User: The target is a Cytophagales RelE/ParE family toxin from a type II toxin-antitoxin system: MQKNLEYDVEFTFHAREDIREIVLWYRNEVEGLEDRFLISLKSSIDLIARNPTNYQVNFGVIRSILLNRFPYRVYYFIEEKVIKILAVIHLKRSPRYIRKRLK

The starting minibinder has 74 residues: EDEFLEGADKYSFEDLSIYLIFPILKLKDSESIKKVEENLKRLKKIAGDDPERQKFVKEKEKRFKKFLKLLKKQ

Backbone model:
Amino acid sequence: MQKNLEYDVEFTFHAREDIREIVLWYRNEVEGLEDRFLISLKSSIDLIARNPTNYQVNFGVIRSILLNRFPYRVYYFIEEKVIKILAVIHLKRSPRYIRKRLK
Amino acid sequence: EDEFLEGADKYSFEDLSIYLIFPILKLKDSESIKKVEENLKRLKKIAGDDPERQKFVKEKEKRFKKFLKLLKKQ
């Protein structure tokens, strides 16, 4: 059993639906591309879990990280020892759309 | 807690495979891999004797193995 484990990761319902939509979209484009998206997403979640306060967004306590190689941001906040993934949103979404999703 | 079961009554058989990914996204050790393998066994049970569903499960097992290899190369 590992000691000094960083943070547990949880997904809100809406974050899970975001990921589902993106995975289905990439699978329909090119079979296998959804796996590459998931690898990028996994890598970003691991980076967050290692240093969750490294990334900041000006929405109160909500932070974000840009995915490597895919045009998405992961929005999250920290509650005790849990990282709560709130949303995975395409970079081309308007700031208004993002505000509505995060509140 | 059991994200696969949460999806089982909401989504088509093909969409259930998406819920195999959430244990992977939470991966910290070999326990998460074991959980994905358990969920693949559950999906196989749901497939029953349907040949198309059985073929789909085998393809997902192959893709999971590829996914693990890609994770090691990061």
């Amino acid at each position: 059993m590992q000691k000094n484990l960083e943070y547990d990761v949880e997904f809100t319902f809406h974050a899970r639906e975001d990921i589902r939509e993106i995975v289905l979209w990439y699978r329909n484009e090119v079979e296998g591309l959804e796996d590459r998206f998931l690898i990028s997403l996994k890598s970003s979640i691991d980076l967050i879990a290692r240093n969750p306060t490294n990334y900041q967004v000006n929405f109160g306590v909500i932070r974000s990280i840009l995915l490597n190689r895919f045009p998405y941001r992961v929005y999250y906040f920290i509650e005790e020892k849990v990282i709560k993934i709130l949303a995975v949103i395409h970079l081309k979404r308007s700031p208004r759309y993002i505000r509505k999703r995060l509140k | 807690e059991d994200e696969f079961l949460e999806g089982a009554d909401k989504y088509s058989f093909e969409d259930l495979s998406i819920y195999l990914i959430f244990p992977i996204l939470k991966l910290k050790d070999s326990e998460s891999i074991k959980k994905v393998e358990e969920n693949l066994k559950r999906l196989k049970k749901i497939a029953g004797d349907d040949p198309e569903r059985q073929k789909f499960v085998k393809e997902k097992e192959k893709r999971f193995k590829k996914f693990l290899k890609l994770l090691k190369k990061q």

Where does it sit?

Reply: Mainly its second and fourth helices cover a hydrophobic target patch, including F11, I19, L24, L38 and I39, bordered by charged residues such as R16, R20, D35 and K42. All structures and binding outcomes here are computed, not measured. Each mutant is compared with the baseline, the best design so far.

User: Binder L27's backbone hydrogen-bonds to target K42, and L71 rests on target I39. Is L27Q+L71D predicted to be the better binder?

Reply: No, predicted far worse, with no reliable pose. Placing a charge against isoleucine may contribute.

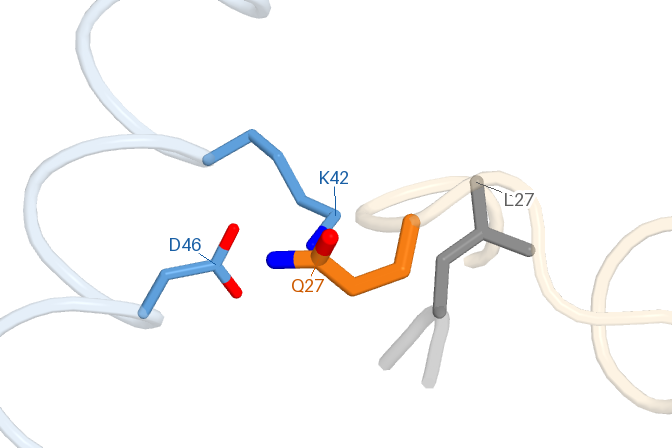
L27Q near target K42 and D46, with the old side chain gray, the new orange and target residues blue. Throughout, dashed lines are the polar contacts of just the one model drawn; a bond that most other predictions lack is treated as absent in the text.

User: Binder I18 touches target R20, V23 and L24; L25 nestles among target F11, L41, K42 and I45; K60 approaches target R27. Is I18F+L25V+K60I expected to increase affinity?

Reply: No, a decrease is expected, and the placement is uncertain. Valine may underfill the pocket, or phenylalanine crowd its neighbors.

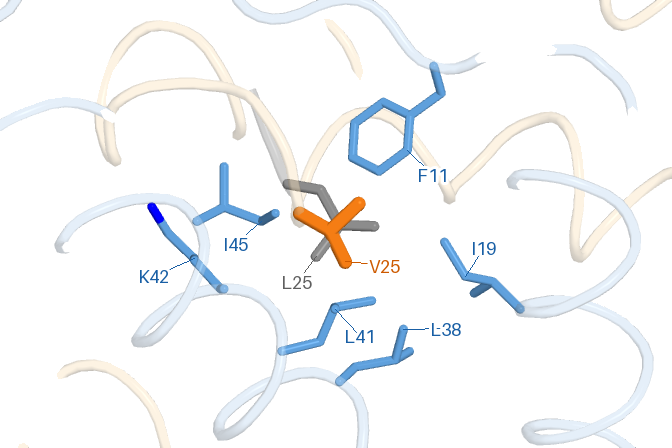
L25V among target F11, L41, K42 and I45.

User: Binder E6 and D15 form salt bridges with target R16 and R20 respectively, and Y19 hydrogen-bonds to target E17. Does E6D+D15E+Y19N weaken or strengthen binding?

Reply: It greatly strengthens predicted binding and becomes the baseline. D6 keeps its bridge and touches target F13, E15 lies against target L24, and N19 hydrogen-bonds to target R20. A small polar residue at 19 may suit that arginine, though no substitution is isolated.

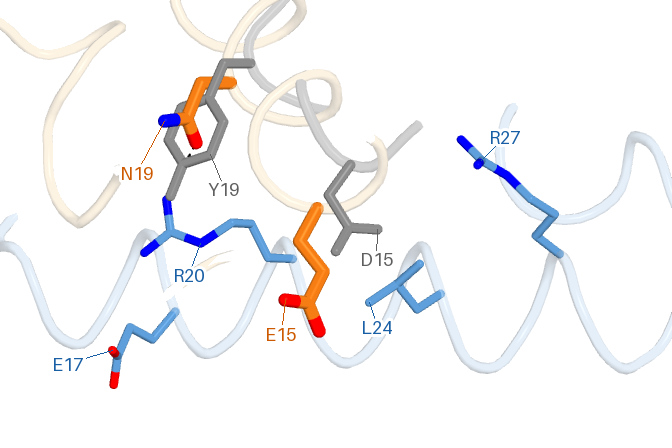
D15E+Y19N beside target E17, R20 and L24.

User: Binder I18 contacts target R20, V23 and L24, K26 lies on target V9 and F11, and K66 has no stable partner. Is I18E+K26F+K66R predicted to bind better?

Reply: No, predicted much worse, without a dependable pose. Burying glutamate against hydrophobic side chains is one plausible cost.

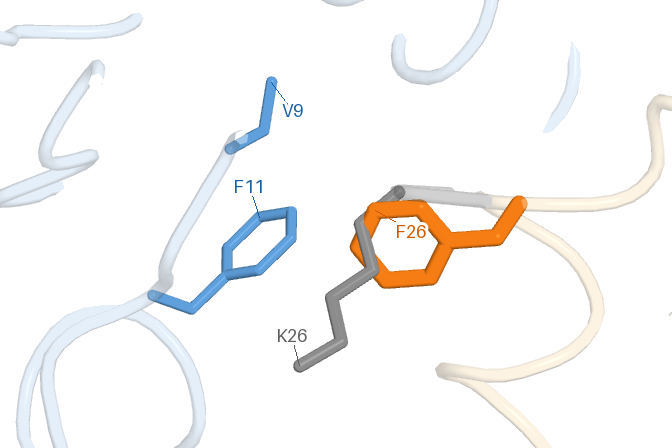
K26F beside target V9 and F11.

User: Binder E1 and D2 make no lasting contacts. Should E1M+D2S raise affinity?

Reply: No, a large decrease is expected. Neither new residue engages the target. Elsewhere, binder E3 leaves target R16 and K26 gains a hydrogen bond to target V9's backbone, but these changes don't explain the drop.

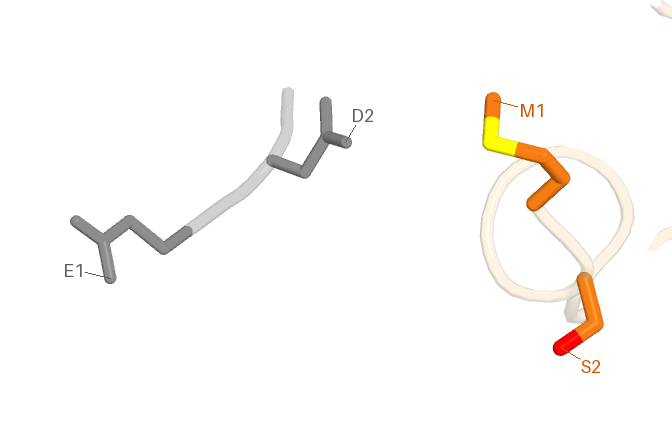
E1M+D2S, with no target residue close enough to draw.

User: Binder Y11 hydrogen-bonds to target E17 and R20, N19 to target R20, and I24's backbone to target K42. Does Y11R+N19D+I24A weaken or strengthen binding?

Reply: It sharply weakens predicted binding. D19 forms a salt bridge with target R20, but R11 brings positive charge beside that same arginine, and A24 only grazes target K42. Repulsion and lost hydrogen bonds may outweigh the bridge.

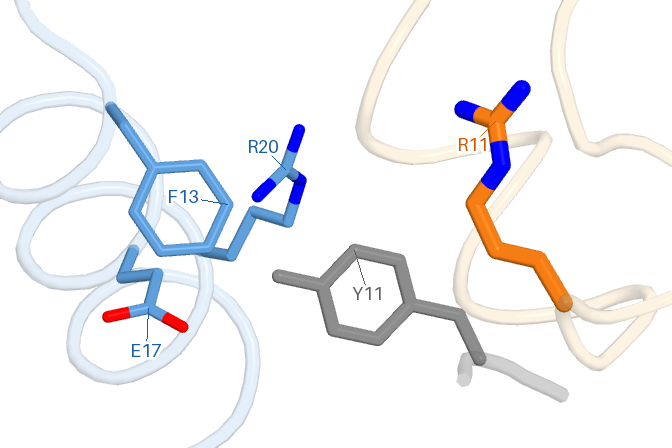
Y11R near target F13, E17 and R20.

User: Binder E3 touches target R16, E15 touches target L24, and K28 brushes target E6. Is E3R+E15R+K28R the better binder in the predictions?

Reply: No, predicted far worse, with no settled placement. The target's arginine-rich helix may repel the added positive charges.

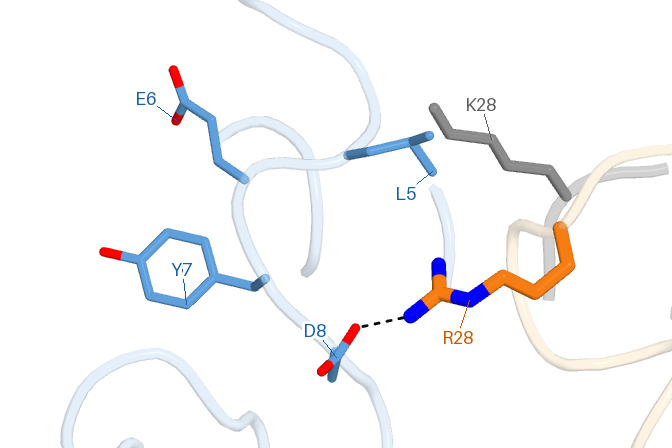
K28R beside target L5, E6, Y7 and D8.

User: Binder Y11 hydrogen-bonds to target E17 and R20, E14 pairs with target R27, and L71 skims target I39 and K42. Is Y11F+E14D+L71G expected to increase affinity?

Reply: No, a large decrease is expected. Binder F11 still touches target R20 but lacks the hydrogen-bonding hydroxyl, D14 hardly reaches target R27, and G71 loses contact. Glycine may also destabilize its helix.

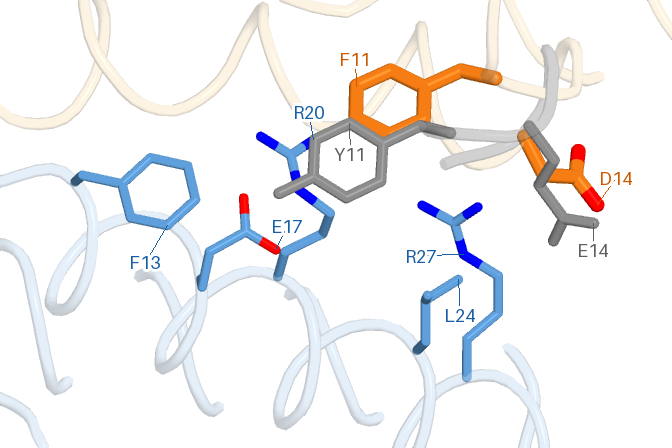
Y11F+E14D near target E17, R20 and R27.

User: Binder G7 has no regular partner, E14 pairs with target R27, and L70 rests on target I39. Does G7L+E14N+L70V weaken or strengthen binding?

Reply: It greatly weakens modelled binding and leaves the pose uncertain. Removing the charge pair and shortening the leucine could both matter.

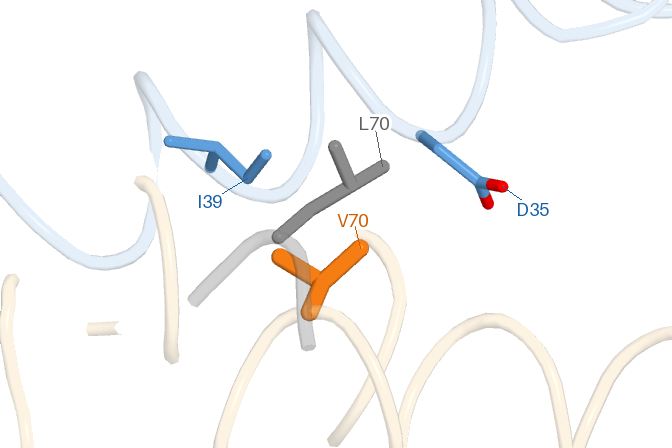
L70V near target D35 and I39.

User: Binder N19 hydrogen-bonds to target R20, and F67 covers target D35, L38 and I39. Is N19D+F67M predicted to bind better?

Reply: Yes, predicted better, making it the baseline. D19 forms a salt bridge with target R20, while M67 covers the same residues as phenylalanine. The pose shifts, bringing binder I21 onto target I19 and V23 and breaking D6's bridge to target R16. Charge pairing, methionine's flexibility or both may help.

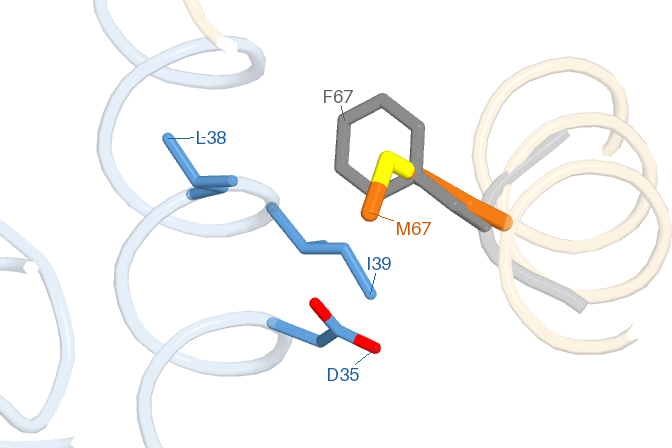
F67M against target D35, L38 and I39.

User: Binder E1 and R42 lack stable contacts, while K60 pairs with target E34 and D35 but sits near target R27. Should E1M+R42Y+K60S raise affinity?

Reply: Yes, an increase is expected, and all three carry forward. None of the new residues holds a target contact, but the pose shifts and binder E59 forms a salt bridge with target R27. Relieving lysine's repulsion of that arginine may contribute.

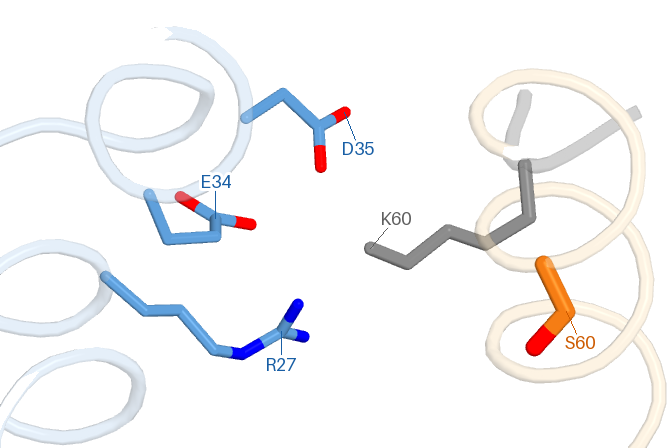
K60S near target R27, E34 and D35.

User: Binder I24 grazes target K42. K28 touches target L5 and pairs with target D8, while R63 bridges to target E34 and D35 and lies against target D35 and L38. Does I24V+K28T+R63K weaken or strengthen binding?

Reply: It weakens predicted binding considerably. V24 remains marginal, T28 loses both contacts, and K63 keeps the bridges without the packing. Reach and shape may matter alongside charge.

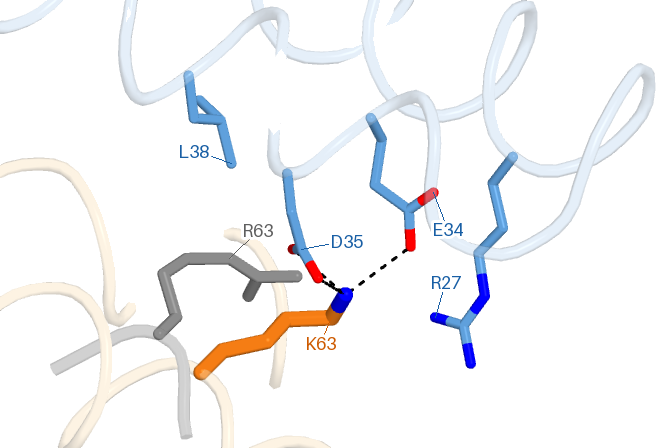
R63K beside target E34, D35 and L38.

User: Binder S32 and K41, in the third helix, have no lasting target contacts. Is S32T+K41E predicted to be better?

Reply: No, predicted comparable, so the baseline stays. Neither replacement engages the target, which probably explains the tolerance.

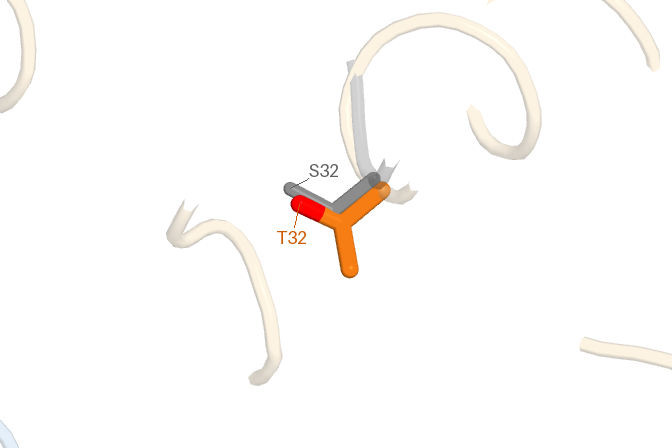
S32T, with no target residue close enough to draw.

User: Binder E3 brushes target R16, and F22 sits among target F11, R16, I19 and R20. K26 lies on target V9 and F11 and pairs with target E10. Is E3N+F22L+K26F expected to increase affinity?

Reply: No, a large decrease is expected. N3 has no stable partner, L22 retains only target R16, and F26 only target F11. Losing both the ring's broad coverage at 22 and the lysine's salt bridge is a likely cause.

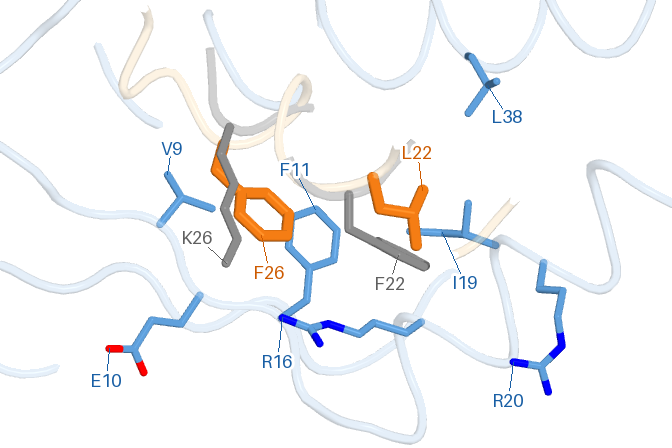
F22L+K26F near target E10, F11, R16 and I19.

User: Binder I18 touches target L24, L25 sits among target F11, L38, L41, K42 and I45, and Q74 hydrogen-bonds to target D46 and R50. Does I18V+L25K+Q74I weaken or strengthen binding?

Reply: It severely weakens predicted binding, and no trustworthy pose emerges. Lysine probably suits the hydrophobic pocket poorly, and isoleucine's side chain cannot hydrogen-bond.

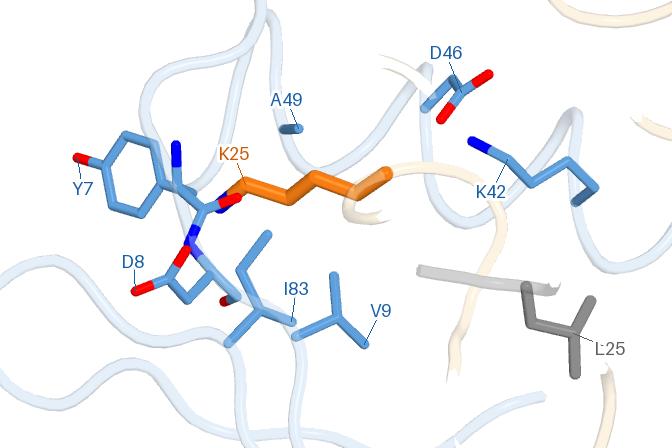
L25K overlaid on the earlier pose, with target V9, K42 and D46.

User: Binder Y11 now has no stable contact, and I18 touches target L24. Is Y11F+I18E predicted to be the better binder?

Reply: No, predicted worse. Binder F11 stays disengaged, E18 merely brushes target R27, and R63 loses its bridge to target E34. Lost hydrophobic packing at 18 seems the likelier cause.

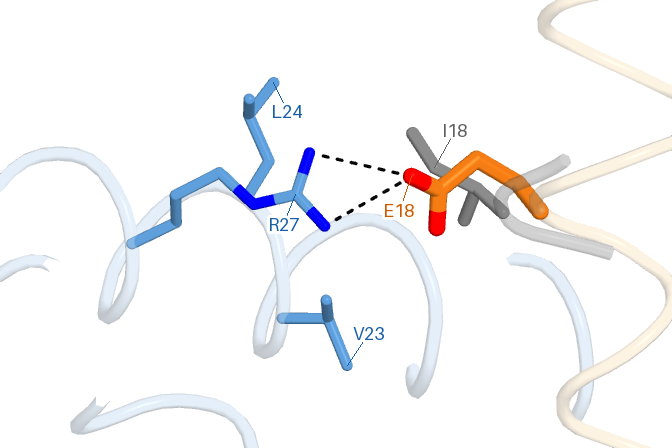
I18E near target V23, L24 and R27.

User: Which design comes out best, and what does this target want?

Reply: The best carries E1M+E6D+D15E+Y19D+R42Y+K60S+F67M and is predicted to bind far better than the start, with a confidently modelled interface: MDEFLDGADKYSFEELSIDLIFPILKLKDSESIKKVEENLKYLKKIAGDDPERQKFVKESEKRFKKMLKLLKKQ

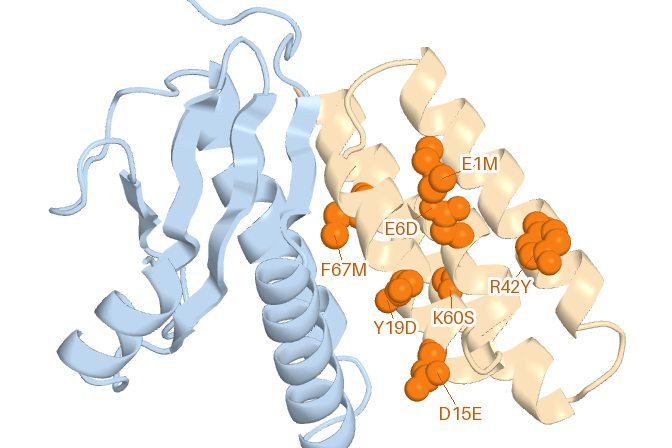
The final complex, target pale blue and binder pale orange, with side chains that differ from the start as orange spheres.

The predictions favor a hydrophobic center on the binder's second helix: I18 on target L24, I21 on target L38, aromatic F22 over target F11 and I19, and L25 in the adjoining pocket. M67 and L70 extend the packing to target I39 and K42.

Around that center, they favor complementary charges: D19 and E59 facing target R20 and R27, K26 and K28 reaching target E10 and D8, and R63 spanning target E34 and D35. Polar Q74 hydrogen-bonds to target D46 and R50.

They disfavor mutants that put charge at binder positions 18 or 25, shrink F22, L25, K28 or R63, or add positive residues beside the target's arginines. Because every mutant combines substitutions, each single-position preference remains an inference.